# Mutating a minibinder against NrdR

The target is the transcriptional repressor NrdR from Rickettsiales.

Target sequence: MKCPFCQSANISVKDSRETDNGRTIRRRRHCLSCKGRFTTFERIQTRKLFVVKRSGTKRPFDSSKILNSITTALRKRNFTSDQIDELTNKITLKIESSINKEIPSRTIGKLIMQELAKIDQVAYIRFASVYKDFATAQDFAKFISKIKK

Starting binder: ARWEELIRERDDEDGRRRDFDYEDVAIFLADFSDDDIDELDELVEPLLEGRNDEGRDKLAEELYKLLKKPDYRRARVAEDELA

Every structure and outcome here comes from comparing computed models, and none is measured.

## F32L

The binder's loop residue Phe32 makes a backbone hydrogen bond to the target's Arg75. Carrying F32L, the binder is predicted to bind about as well as the incumbent, the best design so far, which stays in place. Leu32 keeps the bond, which presumably has no need of an aromatic ring.

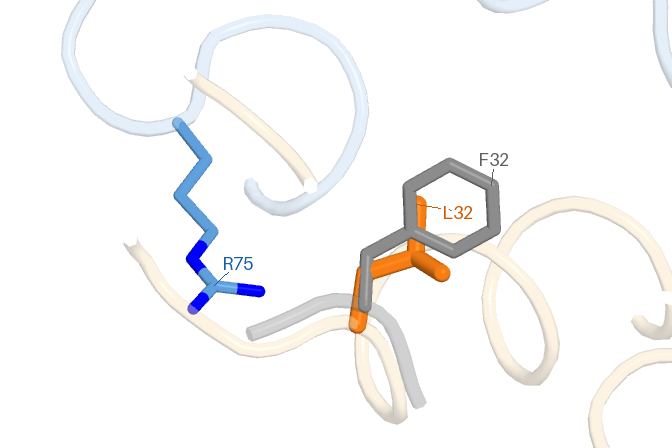
F32L near Arg75, with the old side chain gray, the new one orange and target residues blue. Here and below, any dashes link polar atoms that lie close in one sampled model; the text follows the consensus of the predictions, so the two can differ.

## L67V

Leu67, in binder helix 5, rests against the target's Ser129 and Phe140. If L67V is introduced, the prediction is no real change, so the incumbent stands. Valine keeps Ser129 and trades Phe140 for Val130, apparently an even exchange of nonpolar contacts.

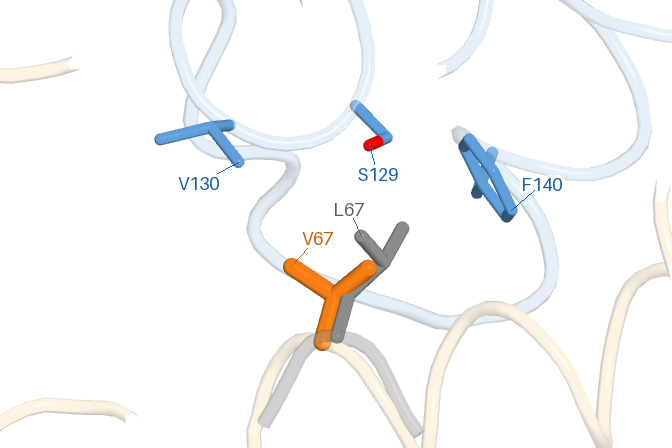
L67V with the target's Ser129, Val130 and Phe140.

## F20Y + S33H + L48Q

In the binder's loops, Phe20 lies against the target's Tyr131 and Ser33 grazes Arg75. Leu48, in helix 4, covers the target's Gln121, Val122 and Ile125. This mutant is predicted to perform far worse than the incumbent and is dropped. Tyr20 leaves Tyr131, His33 finds no lasting partner, and Gln48 hydrogen-bonds to Gln121 but gives up Val122 and Ile125. Lost hydrophobic contact is a likely cause, though no mutation is isolated.

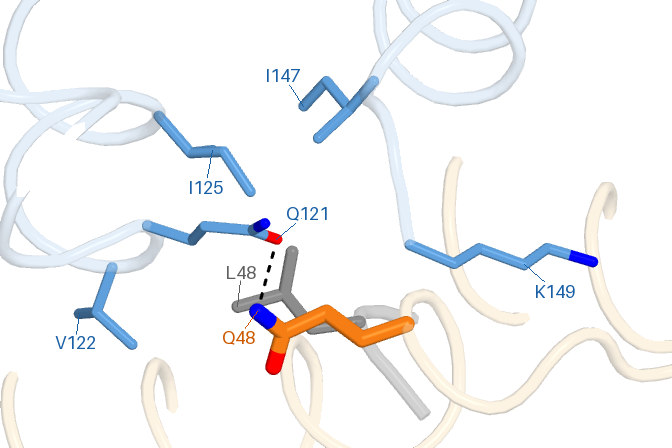
L48Q with the target's Gln121, Val122, Ile125, Ile147 and Lys149.

## W3F

Trp3, in binder helix 1, only brushes the target's Asp133. Put simply, W3F leaves predicted binding much as before, and it is not kept. Phe3 has no persistent target contact, suggesting that the larger ring contributes little.

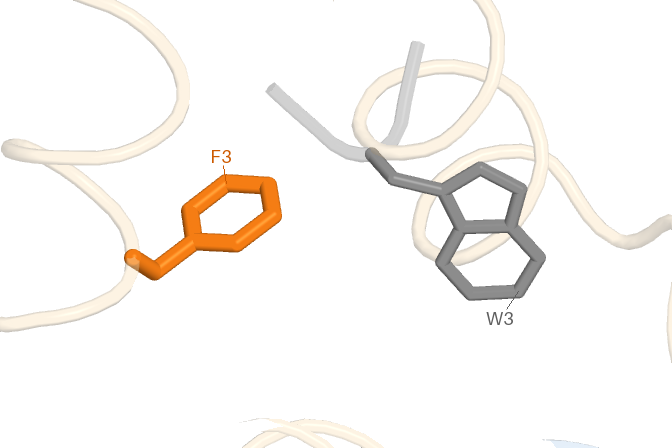
W3F, with the old binder overlaid on the new pose and no target residue near enough to draw.

## R18K

Arg18, in binder helix 2, sits at the edge of the target's Arg54. With R18K, modelled binding is essentially unchanged and the incumbent remains. Lysine keeps the positive charge and loses only a marginal contact.

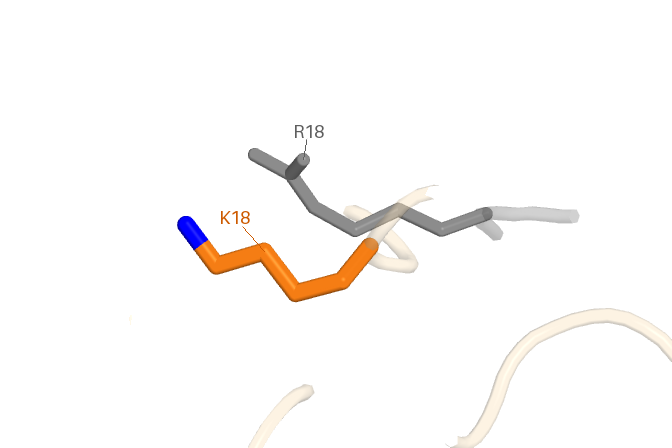
R18K, with the old binder overlaid on the new pose and no target residue in range.

## R18P + R56F + D57A

The binder's Arg18 skims the target's Arg54, while Arg56 and Asp57 of helix 5 skim Ser145 and Ala141, respectively. If all three are mutated, the computed verdict is a tie, and the incumbent stays. Pro18 forms a backbone hydrogen bond with Arg54, Phe56 settles against Ala141, Ile144 and Ser145, and Ala57 makes no stable contact. The contacts do not explain why these additions bring no gain.

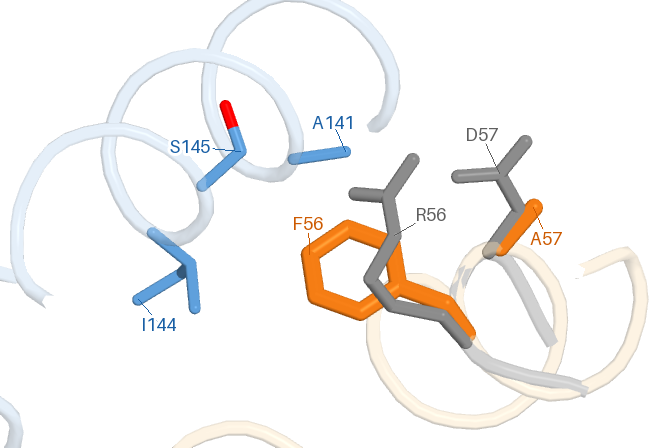
R56F + D57A with the target's Ala141, Ile144 and Ser145.

## D34Q + D38E + D41F

These binder aspartates in helix 4 form salt bridges with a basic patch on the target: Asp34 with Arg75, Asp38 with Lys76, and Asp41 with Arg77 and Arg126. The mutant fares far worse than the incumbent in the prediction and is discarded. Its placement is too uncertain to read contacts from. Removing two negative charges opposite this patch is a plausible cause, but the blame cannot be divided.

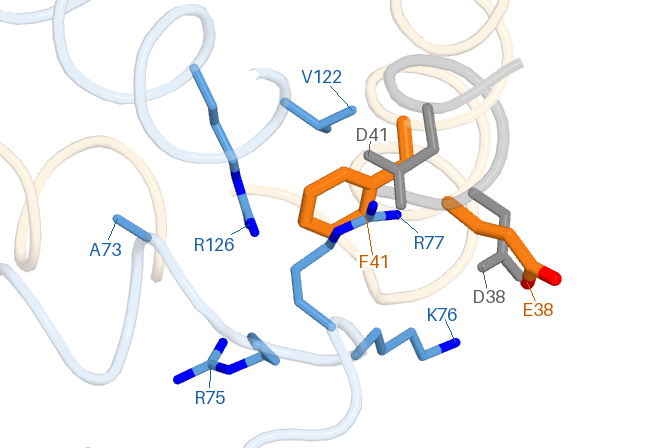
D41F + D38E with target residues including Arg75, Lys76, Arg77 and Arg126.

## D34L + L48N + G50E

The binder's Asp34 pairs with the target's Arg75, Leu48 covers Gln121, Val122 and Ile125, and loop residue Gly50 grazes Lys149. Together, these mutations are expected to loosen the binder's hold, so they are set aside. Leu34 leans on Arg75 and Lys76 without a salt bridge, Asn48 retains only Gln121 through a hydrogen bond, and Glu50 has no regular partner. Either the lost charge pair or the lost hydrophobic cover could be responsible.

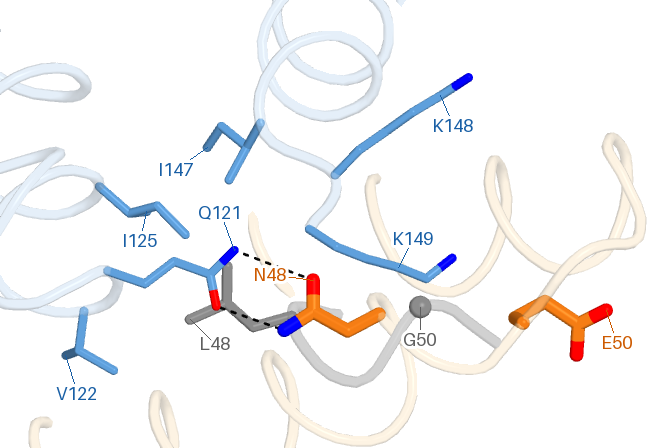
L48N + G50E with target residues including Gln121, Val122, Ile125 and Lys149.

## I37Q

Ile37, in binder helix 4, nestles against the target's Arg75 and Lys76. Carrying I37Q, the binder is impaired in predicted binding, and the incumbent holds. Gln37 leaves both residues for Arg126, and the binder's Phe20 loses Tyr131. Arginine and lysine have long hydrocarbon stems, which a nonpolar side chain probably covers better than an amide does.

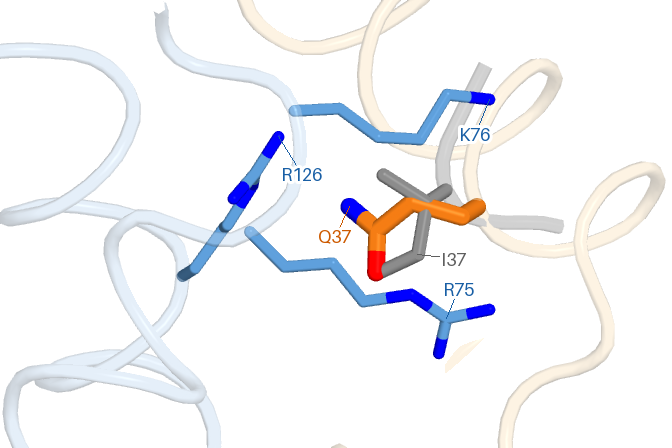
I37Q with the target's Arg75, Lys76 and Arg126.

## R18Q + Y22F + V44F

The binder's Arg18 brushes the target's Arg54. Tyr22, in helix 3, sits among Lys65, Ile66, Ile108 and Ile112, and Val44, in helix 4, meets Val122 and Ile125. If these mutations are introduced, the predicted verdict is impairment, and they are rejected. Gln18 loses touch, Phe22 keeps the tyrosine's contacts, and Phe44 adds Arg126 while the binder's Leu40 loses it. Crowding by Phe44 or the missing hydroxyl at 22 might matter, but the contacts do not settle it.

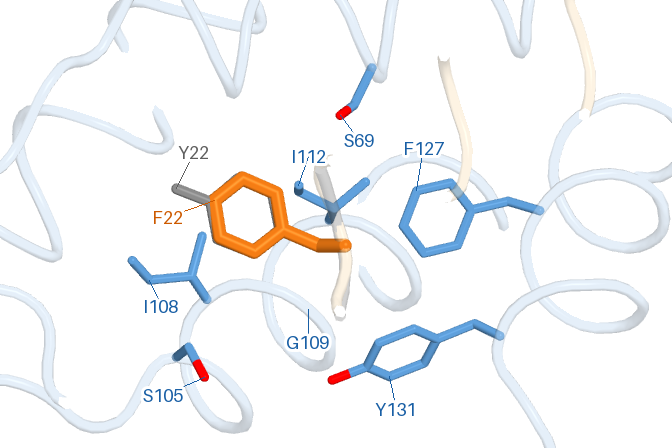
Y22F with target residues including Ser69, Ile108, Ile112 and Tyr131.

## V25K + L48Y + L67H

Val25, in binder helix 3, lies on the target's Phe127, Val130 and Tyr131. The binder's Leu48 covers Gln121, Val122 and Ile125, and Leu67 meets Ser129 and Phe140. This mutant is modelled to perform worse than the incumbent and goes no further. The pose shifts: Lys25 hydrogen-bonds to the backbone of Phe127 and Val130, Tyr48 loses Ile125, and His67 moves to Tyr131. The binder's Tyr64 also loses Phe134. Larger, more polar side chains may collectively unseat the binder from this nonpolar surface.

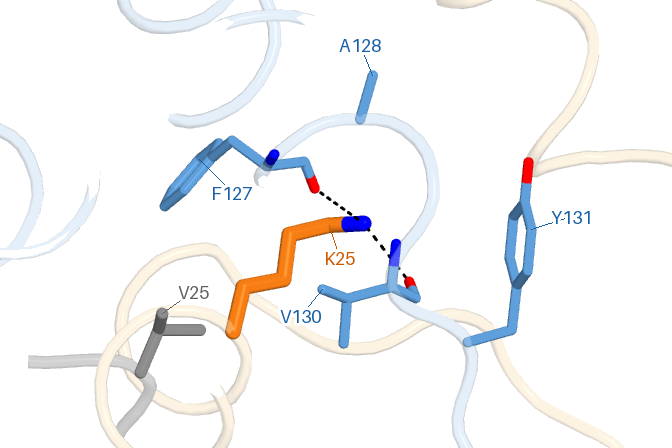
V25K with the target's Phe127, Ala128, Val130 and Tyr131.

## V44I

The binder's Val44 touches the target's Val122 and Ile125. In the model, V44I makes the binder stick more tightly, and this mutant becomes the incumbent. Ile44 keeps both partners and reaches Arg126, although the binder's Lys68 loses its salt bridge to Asp133. Phe44 also reached Arg126, so the benefit probably lies in fit: one extra carbon may fill space without a ring's bulk.

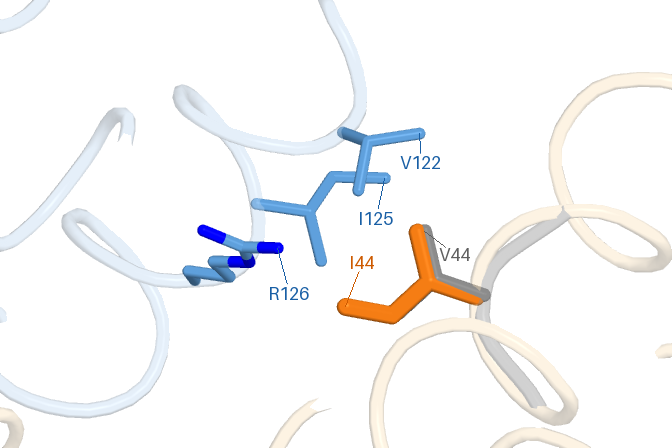
V44I with the target's Val122, Ile125 and Arg126.

## E45V

Glu45, in binder helix 4, forms a salt bridge with the target's Arg77. With E45V, predicted binding is about level with the incumbent, which is retained. Val45 merely grazes Val122, while the binder's Lys68 regains Asp133. The Glu45 bridge seems dispensable, perhaps because the binder's Asp41 also serves Arg77.

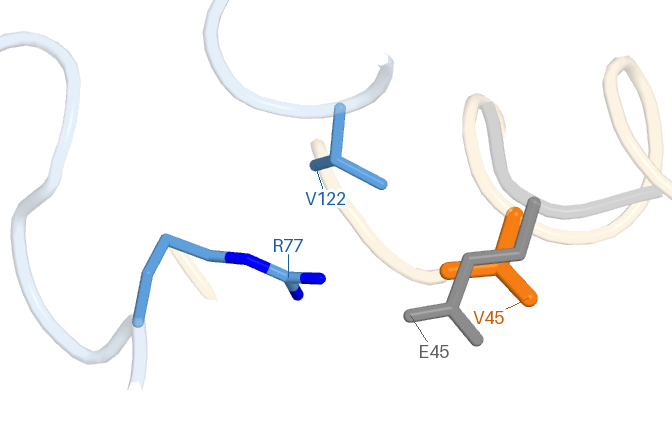
E45V with the target's Arg77 and Val122.

## F28S + L48E + R56Q

Phe28, in binder helix 3, rests on the target's Val130. The binder's Leu48 covers Gln121, Val122 and Ile125, and Arg56 now hydrogen-bonds to the backbone of Ile144. If all three change, binding is predicted to suffer, and the incumbent stays. The pose moves, Ser28 and Gln56 keep only glancing contacts, and Glu48 holds Gln121 alone. Stripping nonpolar cover from Val122, Ile125 and Val130 likely contributes.

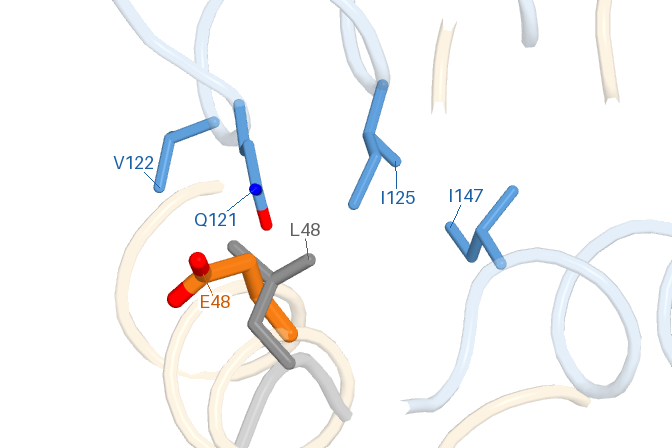
L48E with the target's Gln121, Val122, Ile125 and Ile147.

## E4Q

Glu4, in binder helix 1, sits near the like charge of the target's Asp133. The E4Q mutant is computed to perform on par with the incumbent and is not adopted. Gln4 has no lasting target contact, so any repulsion it relieves is probably weak.

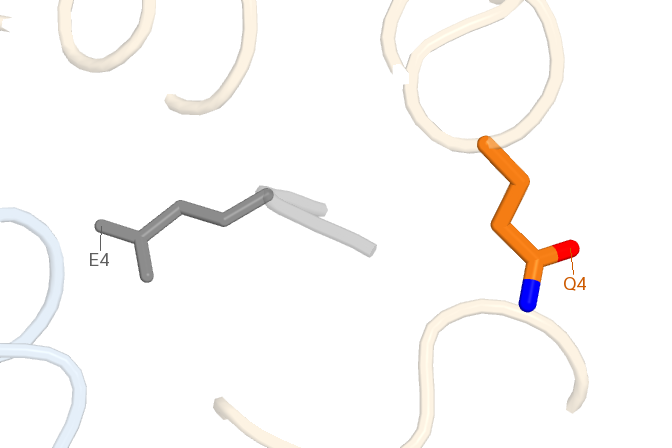
E4Q, with the old binder overlaid on the new pose and no target residue close enough to show.

## D21G + V25T + L67V

The binder's loop residue Asp21 pairs with the target's Lys53, Val25 lies on Phe127, Val130 and Tyr131, and Leu67 now touches Ser129. Put simply, this set tightens predicted binding, and it joins V44I in the new incumbent. Gly21 gives up the salt bridge, Thr25 keeps the valine's partners, and Val67 meets Val130. Elsewhere, the binder's Asp19 hydrogen-bonds to the backbone of Arg54, Leu29 gains Phe127, and Lys68 regains Asp133. A more flexible loop may let the binder settle, but no mutation can take the credit, and L67V alone was neutral in the starting design.

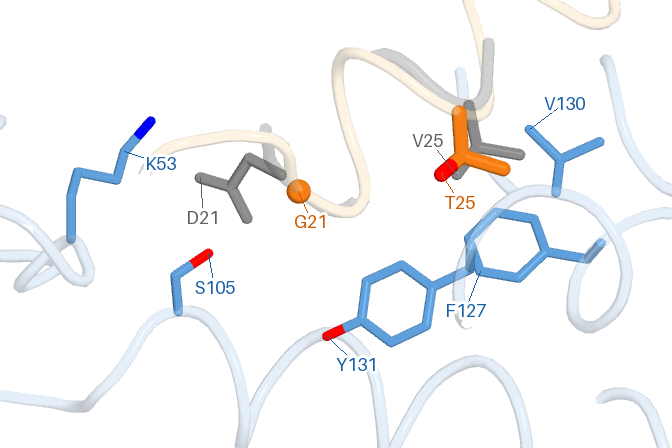
V25T + D21G with target residues including Lys53, Phe127, Val130 and Tyr131.

## D34E + I37L + G55E

The binder's Asp34 pairs with the target's Arg75, Ile37 lies against Arg75 and Lys76, and Gly55, in helix 5, has no regular partner. Carrying these mutations, the binder shows little change in predicted binding, so the incumbent remains. Glu34 trades the salt bridge for contact with Lys76, Leu37 keeps Arg75, and Glu55 stays unengaged. Preserving an acid at 34 and a nonpolar side chain at 37 may explain the tolerance.

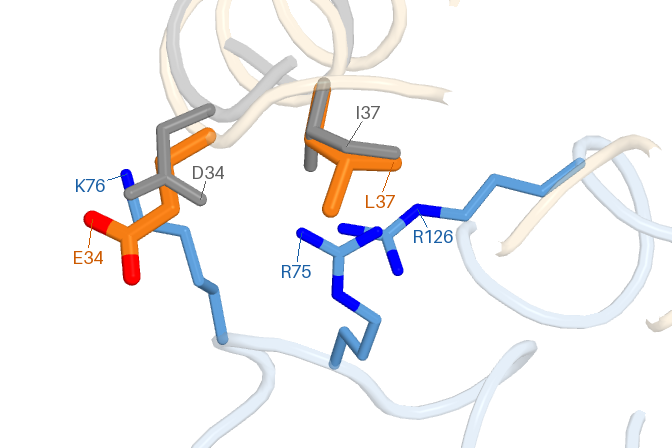
I37L + D34E with the target's Arg75, Lys76 and Arg126.

## The final design and what NrdR favors

The best design carries D21G + V25T + V44I + L67V. It is predicted to bind far better than the start, with a confidently modelled interface.

Final binder: ARWEELIRERDDEDGRRRDFGYEDTAIFLADFSDDDIDELDELIEPLLEGRNDEGRDKLAEELYKLVKKPDYRRARVAEDELA

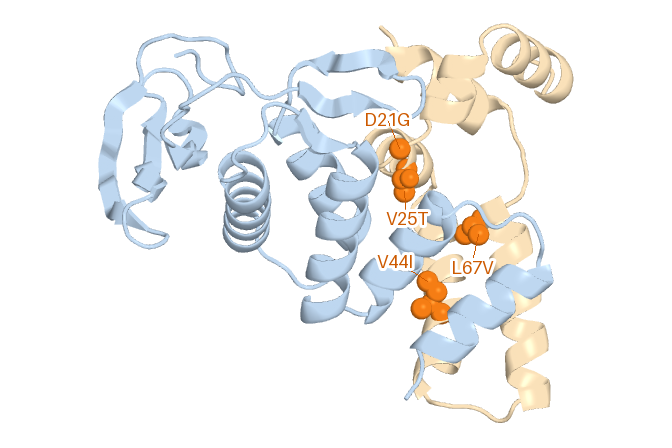
The final complex, with the target pale blue, the binder pale orange and the side chains that differ from the start as orange spheres.

The predictions favor well-fitted nonpolar cover for the target's Val122, Ile125, Phe127 and Val130. On the binder, that means isoleucine at 44, the only gain traced to a single mutation, along with Leu48, Phe28, Leu29 and compact residues at 25 and 67. The binder's Tyr22 sits against the target's Ile66, Ile108 and Ile112, and its Tyr64 against Phe134 and Phe140, though neither is tested alone.

Opposite the target's Arg75, Lys76, Arg77 and Arg126, the models favor acids at binder positions 34, 38 and 41, taken as a group, and an aliphatic residue at 37. Binder positions 3, 4, 18, 32 and 45 tolerate the single mutations tried, and the salt bridge from 21 appears expendable.

The predictions argue against glutamine at binder position 37. They also caution against replacing Leu48 with polar or aromatic residues, placing lysine at 25, phenylalanine at 44 or histidine at 67, and removing several helix 4 acids at once, although all of these warnings rest on combined mutations.